Mutating a minibinder against a SiaC family protein

A tyrosine in a target loop was the most distinctive residue of this site, with a phenylalanine beside it and a helix beginning just beyond. The target was a SiaC family regulatory phosphoprotein domain-containing protein from Bacteroidota, possibly just one domain of it, and the binder was a helical miniprotein of 89 residues. All structures were computed, and every verdict on binding came from a prediction rather than a measurement.

Target sequence: MAEIKDLLVDGTFKTPQIDFNHFTGELILSGKSIPENVAKVYEPLLQWIEEYIKSPCKTTNFRLNLEYFNTASSIWIAKTIKALSRINEPDYVLLIHLYVDIEDTDTMDQDDIKGIMGSLMDNIGEPSLSVGIRIYGLDENGAVVKESQIFI

Starting binder: NRKIFKKIMRDLRKYTLYFLFNGLRYMDDDDEDIEEIAYEIDKKKVKEILKKYLPEEEYEKIKKKIDKNDNAQAILIEILEKEEKAEKQ

Predicted starting complex, target first:
């Protein structure tokens, strides 16, 4: 059995910075995700997740701090969330953290967030752990200035 | 100009949820064409945003670049960064 290590990948103009820490359960995607070869970016990430969920943290924090991403990337991000939802521990928690520009939070209402959560839950089915989402508003300097409640 | 490209950037970010929703919609699709479908969806949205703000001549020039390339967001972001840099000088 191979020993799991953290997944650390530098970002580029088109590909995200990846900072997945197995010890803390902090799984962070940041920067931009508009790659030419989406599978090359995300297949190693999914392979890492398949090992992580064998001995996961009690709380897993998946943080989406992407300024831009395309539909091809979002398909793989959704697959990542589904893989994490297979943590078979009823007392464990998966929290999805979505970071957006504060001006976007002013035009995004509760129904938009509930719609995203509803689509997510429809696609992941009946997870064996608690799953929630929280939205963060960022200012022009990247500082969090607004936080939503957790949507379950 | 600066005002126009700021509006384009804002609209692109506003559609982040649109791109996320598309990912959720297609996450279980194992069709060998799924990546091509995803790029075509993105091309339509990027062109829609550009047409909203650009004069027809400038729109058609950029549209031709997007139609020839699978990575519409990359082309748009590169153009917007060049415009932002040029306006600061």
């Amino acid at each position: 059995m191979a020993e799991i290590k953290d997944l650390l990948v530098d970002g580029t103009f088109k590909t995200p910075q990846i900072d997945f820490n197995h010890f803390t359960g902090e799984l962070i995607l940041s920067g931009k995700s508009i790659p030419e070869n989406v599978a090359k970016v995300y297949e190693p990430l999914l392979q890492w997740i398949e090992e992580y969920i064998k001995s996961p943290c009690k709380t897993t924090n998946f943080r989406l701090n992407l300024e831009y991403f395309n539909t091809a990337s979002s398909i793989w991000i959704a697959k990542t969330i589904k893989a994490l939802s297979r943590i078979n521990e009823p007392d464990y928690v998966l929290l999805i953290h979505l970071y957006v520009d504060i001006e976007d939070t002013d035009t995004m209402d509760q129904d938009d967030i509930k719609g995203i959560m509803g689509s997510l839950m429809d696609n992941i089915g009946e997870p064996s752990l608690s799953v929630g989402i929280r939205i963060y508003g960022l200012d022009e300097n990247g500082a969090v200035v607004k936080e939503s409640q957790i949507f379950i | 100009n600066r005002k126009i490209f700021k509006k384009i950037m804002r609209d692109l970010r506003k559609y982040t949820l649109y791109f996320l929703f598309n990912g959720l919609r297609y996450m279980d699709d194992d069709d060998e064409d799924i990546e091509e479908i995803a790029y075509e969806i993105d091309k339509k949205k990027v062109k829609e945003i550009l047409k909203k703000y650009l004069p027809e001549e400038e729109y058609e020039k950029i549209k031709k670049k997007i139609d020839k390339n699978d990575n519409a967001q990359a082309i748009l972001i590169e153009i917007l960064e060049k415009e932002e840099k040029a306006e600061k000088q």

That tyrosine, the target's Tyr68, lay against Leu12 and Arg13 from the binder's first helix and Ile77 from its fourth. Binder residues Thr16 and Leu20 met the neighboring Phe69, while the second helix brought Ala38, Tyr39 and Asp42 to the target's Thr71 and Ala72. Each mutant below changed one binder residue in the best design so far and was compared with that design.

L20S was predicted to be tolerated, with little change either way. Leu20, in the first helix, had rested against the target's Phe69. Serine kept that contact and hydrogen bonded to the target's Thr71 and, through a backbone bond, Ser74. These polar contacts may have offset the lost hydrophobic bulk. The starting design stayed in place.

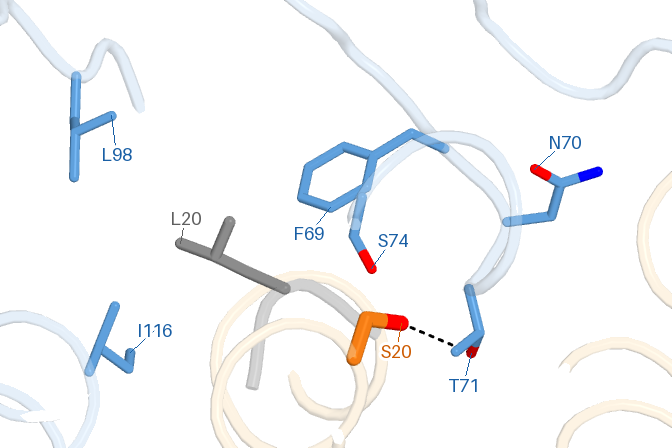
L20S near the target's Phe69, Thr71 and Ser74, with the old side chain in gray, the new one in orange and target residues in blue. Here and below, any dashes link polar atoms that lie close in one sampled model; some don't hold up in repeat predictions, and the text doesn't count them.

T16V left the prediction about level and was not kept. Valine has nearly the shape of threonine, with a methyl in place of the hydroxyl, and both lay against the target's Phe69. The hydroxyl had no hydrogen bond to the target in this design, so there was presumably little to lose.

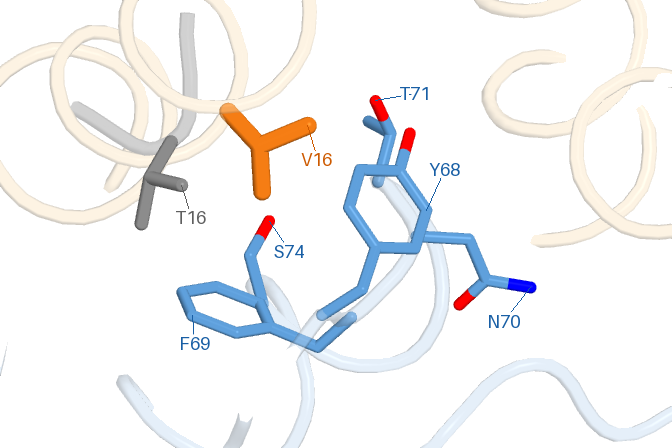
T16V near the target's Tyr68, Phe69 and Asn70, with the old binder laid onto the new pose.

With A38G, the modelled interface neither improved nor deteriorated appreciably. The alanine methyl had sat against the target's Thr71 and Ala72, which glycine only grazed. That small contact was apparently dispensable, or was offset by shifts elsewhere, such as binder Phe21 reaching the target's Leu120. Alanine was retained.

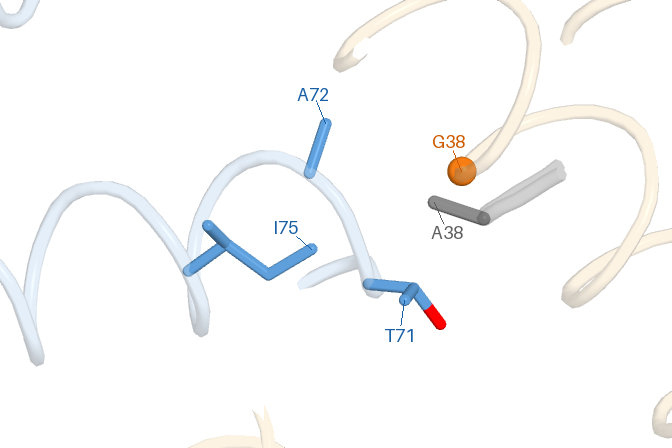
A38G beside the target's Thr71, Ala72 and Ile75.

L20R came out behind in the prediction and was dropped. Arginine actually touched more of the target than leucine had, lying along Phe69, Asn70 and Thr71 and hydrogen bonding to Thr71 and the Phe69 backbone. It found no acidic partner, however, and the likely cost was confining a large charged group in a mostly hydrophobic spot.

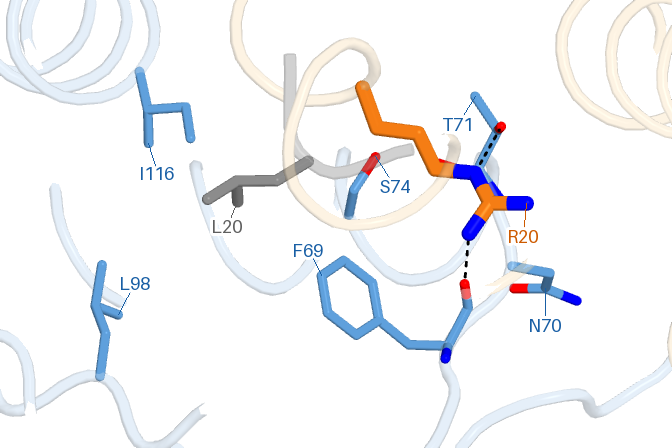
L20R among the target's Phe69, Asn70, Thr71 and Ser74.

I77W made no real difference to predicted binding. Ile77, in the fourth helix, had contacted the target's Phe13 and Tyr68, and tryptophan extended that to Lys32, Ile34 and Glu67. There was room for a large ring, but the wider footprint brought no advantage, so isoleucine stayed.

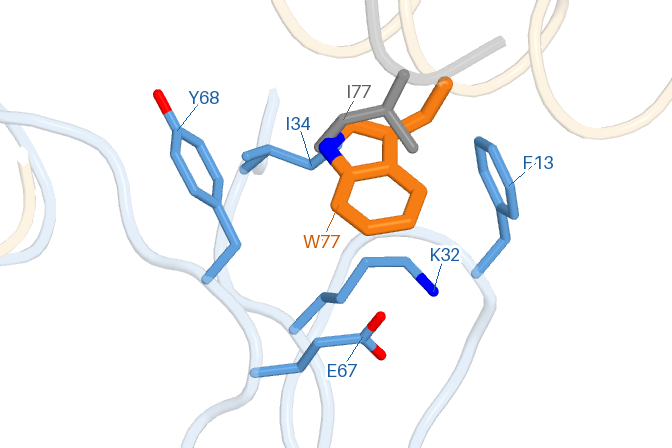
I77W with the target's Phe13, Lys32, Ile34, Glu67 and Tyr68.

M9R was predicted to bind better. Met9, in the first helix, had only brushed the target's Tyr68. Arginine lay against that tyrosine, hydrogen bonded to it, and formed salt bridges with the target's Glu67 and Asp101. Nearby, binder Arg13 gained a bond to the Glu67 backbone and binder Leu80 reached Tyr68. A long, positive side chain seemed well matched to an aromatic ring flanked by acids. This mutant became the best design so far, and Arg9 was carried forward.

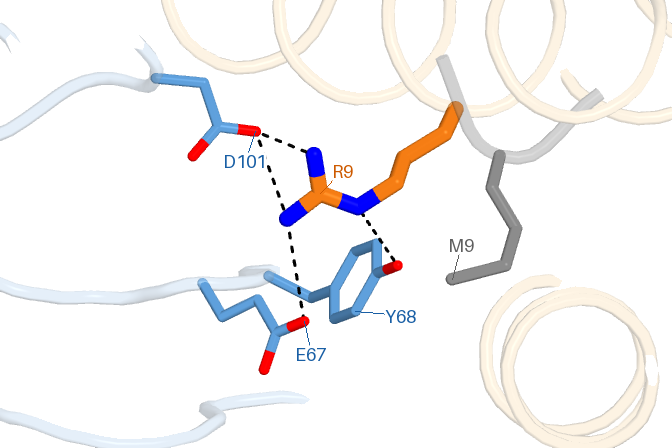
M9R beside the target's Glu67, Tyr68 and Asp101.

On that new background, L20M came out roughly even in the prediction. Leu20 now touched the target's Phe69, Ser74 and Ile77, and methionine kept all three while also reaching Leu64. One hydrophobic side chain appeared to serve as well as the other, and leucine remained.

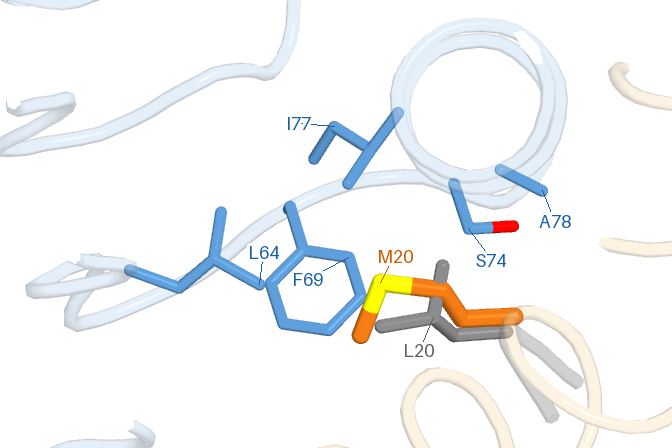
L20M among the target's Leu64, Phe69, Ser74 and Ile77.

A38R was predicted to be severely damaging and was discarded. Where alanine had fitted against the target's Thr71 and Ala72, arginine touched only Ala72 and made no salt bridge. That one lost contact hardly explained so large a drop, especially as glycine had been tolerated. More probably, the binder's second helix passed too close to the target here to accommodate a long, charged side chain.

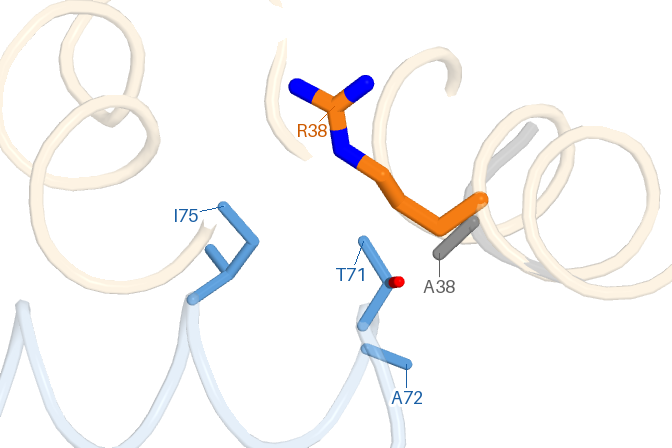
A38R next to the target's Thr71, Ala72 and Ile75.

D42S was expected to hurt binding. Asp42, a turn further along the second helix, had nestled against the target's Thr71 and hydrogen bonded to both its side chain and its backbone. Carboxylates suit such sites at the start of a helix, where backbone amides lack partners. The shorter serine scarcely reached Thr71, and a new bond from binder Gln73 to the Thr71 backbone apparently did not compensate. Aspartate was kept.

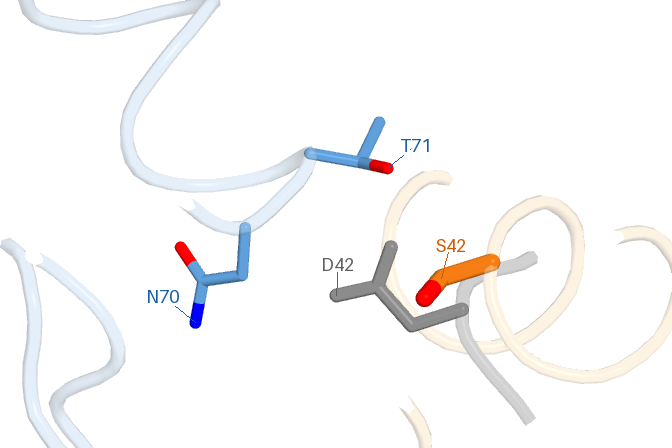
D42S near the target's Asn70 and Thr71.

D42A also fell behind in the prediction and was set aside. Alanine lost the same hydrogen bonds to the target's Thr71, and binder Ala38 came away from the target's Ala72. Together with the serine result, this suggested that position 42 needed the reach and hydrogen bonding of the carboxylate.

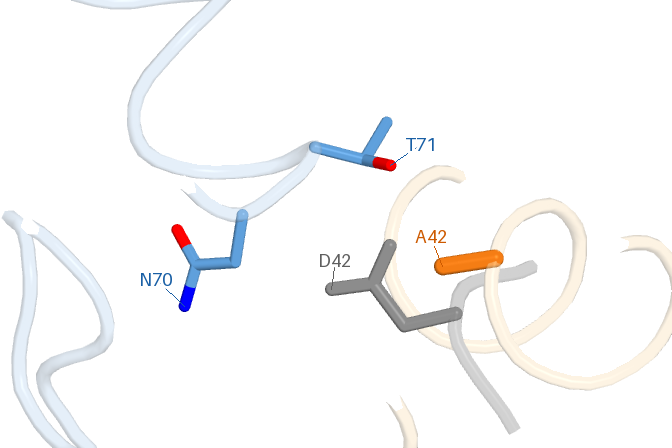
D42A near the target's Asn70 and Thr71.

The modelled interface deteriorated with R9H, so arginine stayed. Histidine still touched the target's Tyr68 and hydrogen bonded to it, but the salt bridges to Glu67 and Asp101 disappeared, as did the supporting contacts from binder Arg13 to Glu67 and from Leu80 to Tyr68. Histidine is shorter and mostly uncharged, which pointed to charge and reach as the source of arginine's advantage.

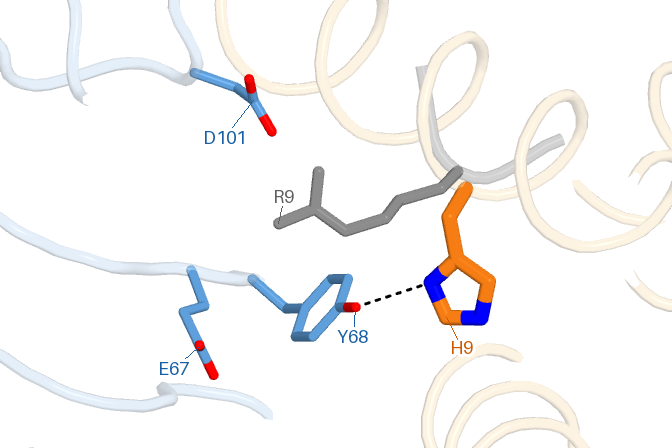
R9H with the target's Glu67, Tyr68 and Asp101.

R10E was predicted to bind worse and was not adopted. Binder Arg10 had only skimmed the target's Asp104, whereas glutamate settled against Thr107. Elsewhere, binder Phe21 lost the target's Ile133 and Leu80 lost Tyr68. The local contacts said little, but a negative charge was plausibly unwelcome near the target's Asp101, Glu103 and Asp104.

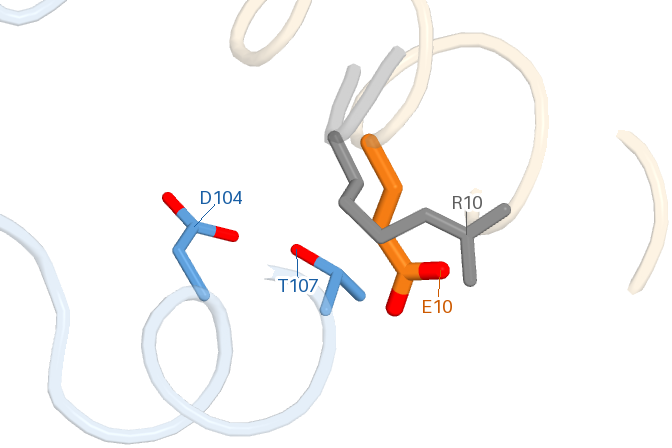
R10E near the target's Asp104 and Thr107.

I77A came out behind the best design so far in the prediction. Binder Ile77 had by now occupied a patch formed by the target's Phe13, Lys32, Ile34 and Tyr68, and alanine made only glancing contact with Phe13 and Ile34. Since tryptophan had been tolerated, the position seemed to need a minimum of hydrophobic bulk, with no reward for exceeding it. Isoleucine was retained.

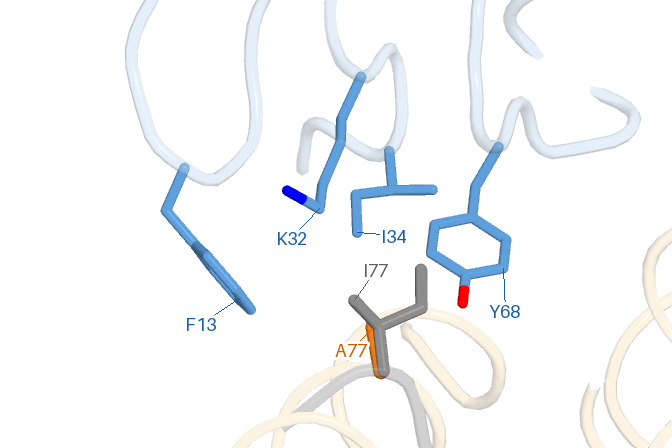
I77A facing the target's Phe13, Lys32, Ile34 and Tyr68.

R9E was predicted to be damaging. Glutamate kept a hydrogen bond to the target's Tyr68 but lost arginine's close contact with it and the salt bridges to Glu67 and Asp101, which would now be expected to repel it. Further along the helix, binder Leu17 and Leu20 lost touch with the target's Phe69. As with histidine, a bond to the tyrosine was apparently not enough, and Arg9 stayed.

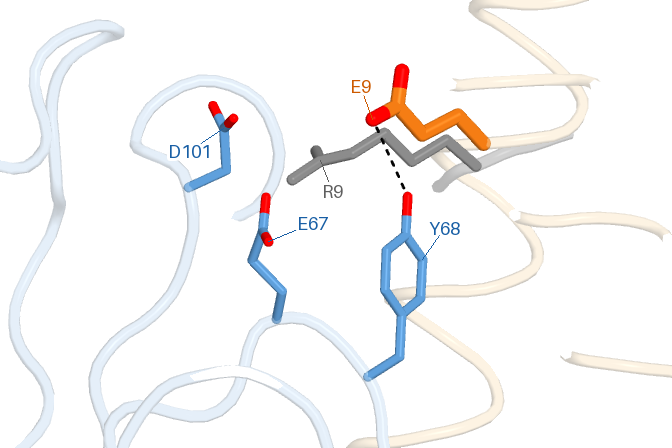
R9E beside the target's Glu67, Tyr68 and Asp101.

With Y39M, the modelled interface improved. Tyr39, in the second helix, had leaned on the target's Glu36 and hydrogen bonded to the backbone of Pro35 and Glu36, while methionine made no consistent target contact. The gain therefore had no direct explanation at this position. However, binder Thr16 acquired a hydrogen bond to the target's Phe69 backbone and a contact with Asn70, so removing the ring may have let the binder seat itself better. This mutant became the best design so far.

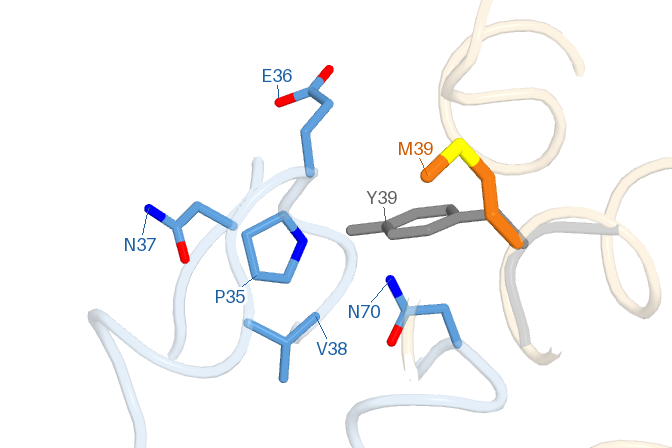
Y39M near the target's Pro35, Glu36, Asn37 and Val38.

T16I was expected to weaken binding and was left out. Isoleucine still touched the target's Phe69, but gave up the new backbone hydrogen bond and the Asn70 contact, and binder Leu17 also lost Phe69. Valine had been tolerated before that bond existed, so the hydroxyl may have become useful only in the new arrangement. Isoleucine's extra bulk could also have been responsible.

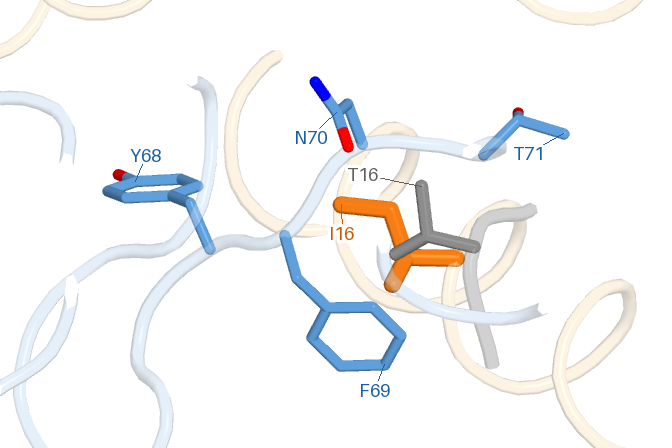
T16I along the target's Tyr68, Phe69, Asn70 and Thr71.

The best design overall carried M9R and Y39M. It came out far ahead of the starting binder in the prediction, with a confidently modelled interface.

Final binder: NRKIFKKIRRDLRKYTLYFLFNGLRYMDDDDEDIEEIAMEIDKKKVKEILKKYLPEEEYEKIKKKIDKNDNAQAILIEILEKEEKAEKQ

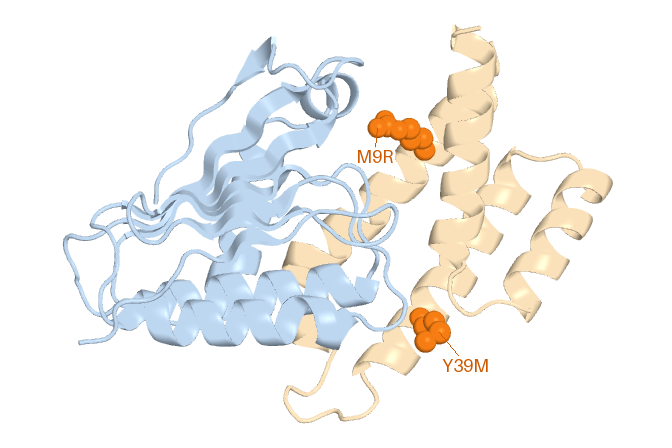
The final complex, with the target in pale blue, the binder in pale orange and the side chains that differ from the start as orange spheres.

The predictions favored a binder that gripped the target from Glu67 to Ala72. They preferred arginine at binder position 9, spanning the target's Glu67, Tyr68 and Asp101, and aspartate at 42, hydrogen bonded to Thr71. Position 77 called for a substantial hydrophobic side chain against Phe13 and Tyr68, position 38 for a very small one, and position 16, in the final arrangement, for threonine. Position 20 accepted leucine, methionine or serine, all uncharged. Binder Leu17, Phe21 and Leu24 supplied further hydrophobic contact, though they were never varied.

The changes predicted to hurt were acids at 9 or 10, histidine at 9, isoleucine at 16, a shortened side chain at 42 or 77, and arginine at 20 or, above all, at 38. At 39, methionine was favored over a tyrosine that made more contacts, so in these models the way the whole binder sat on the target seemed to matter more than how much any one residue touched.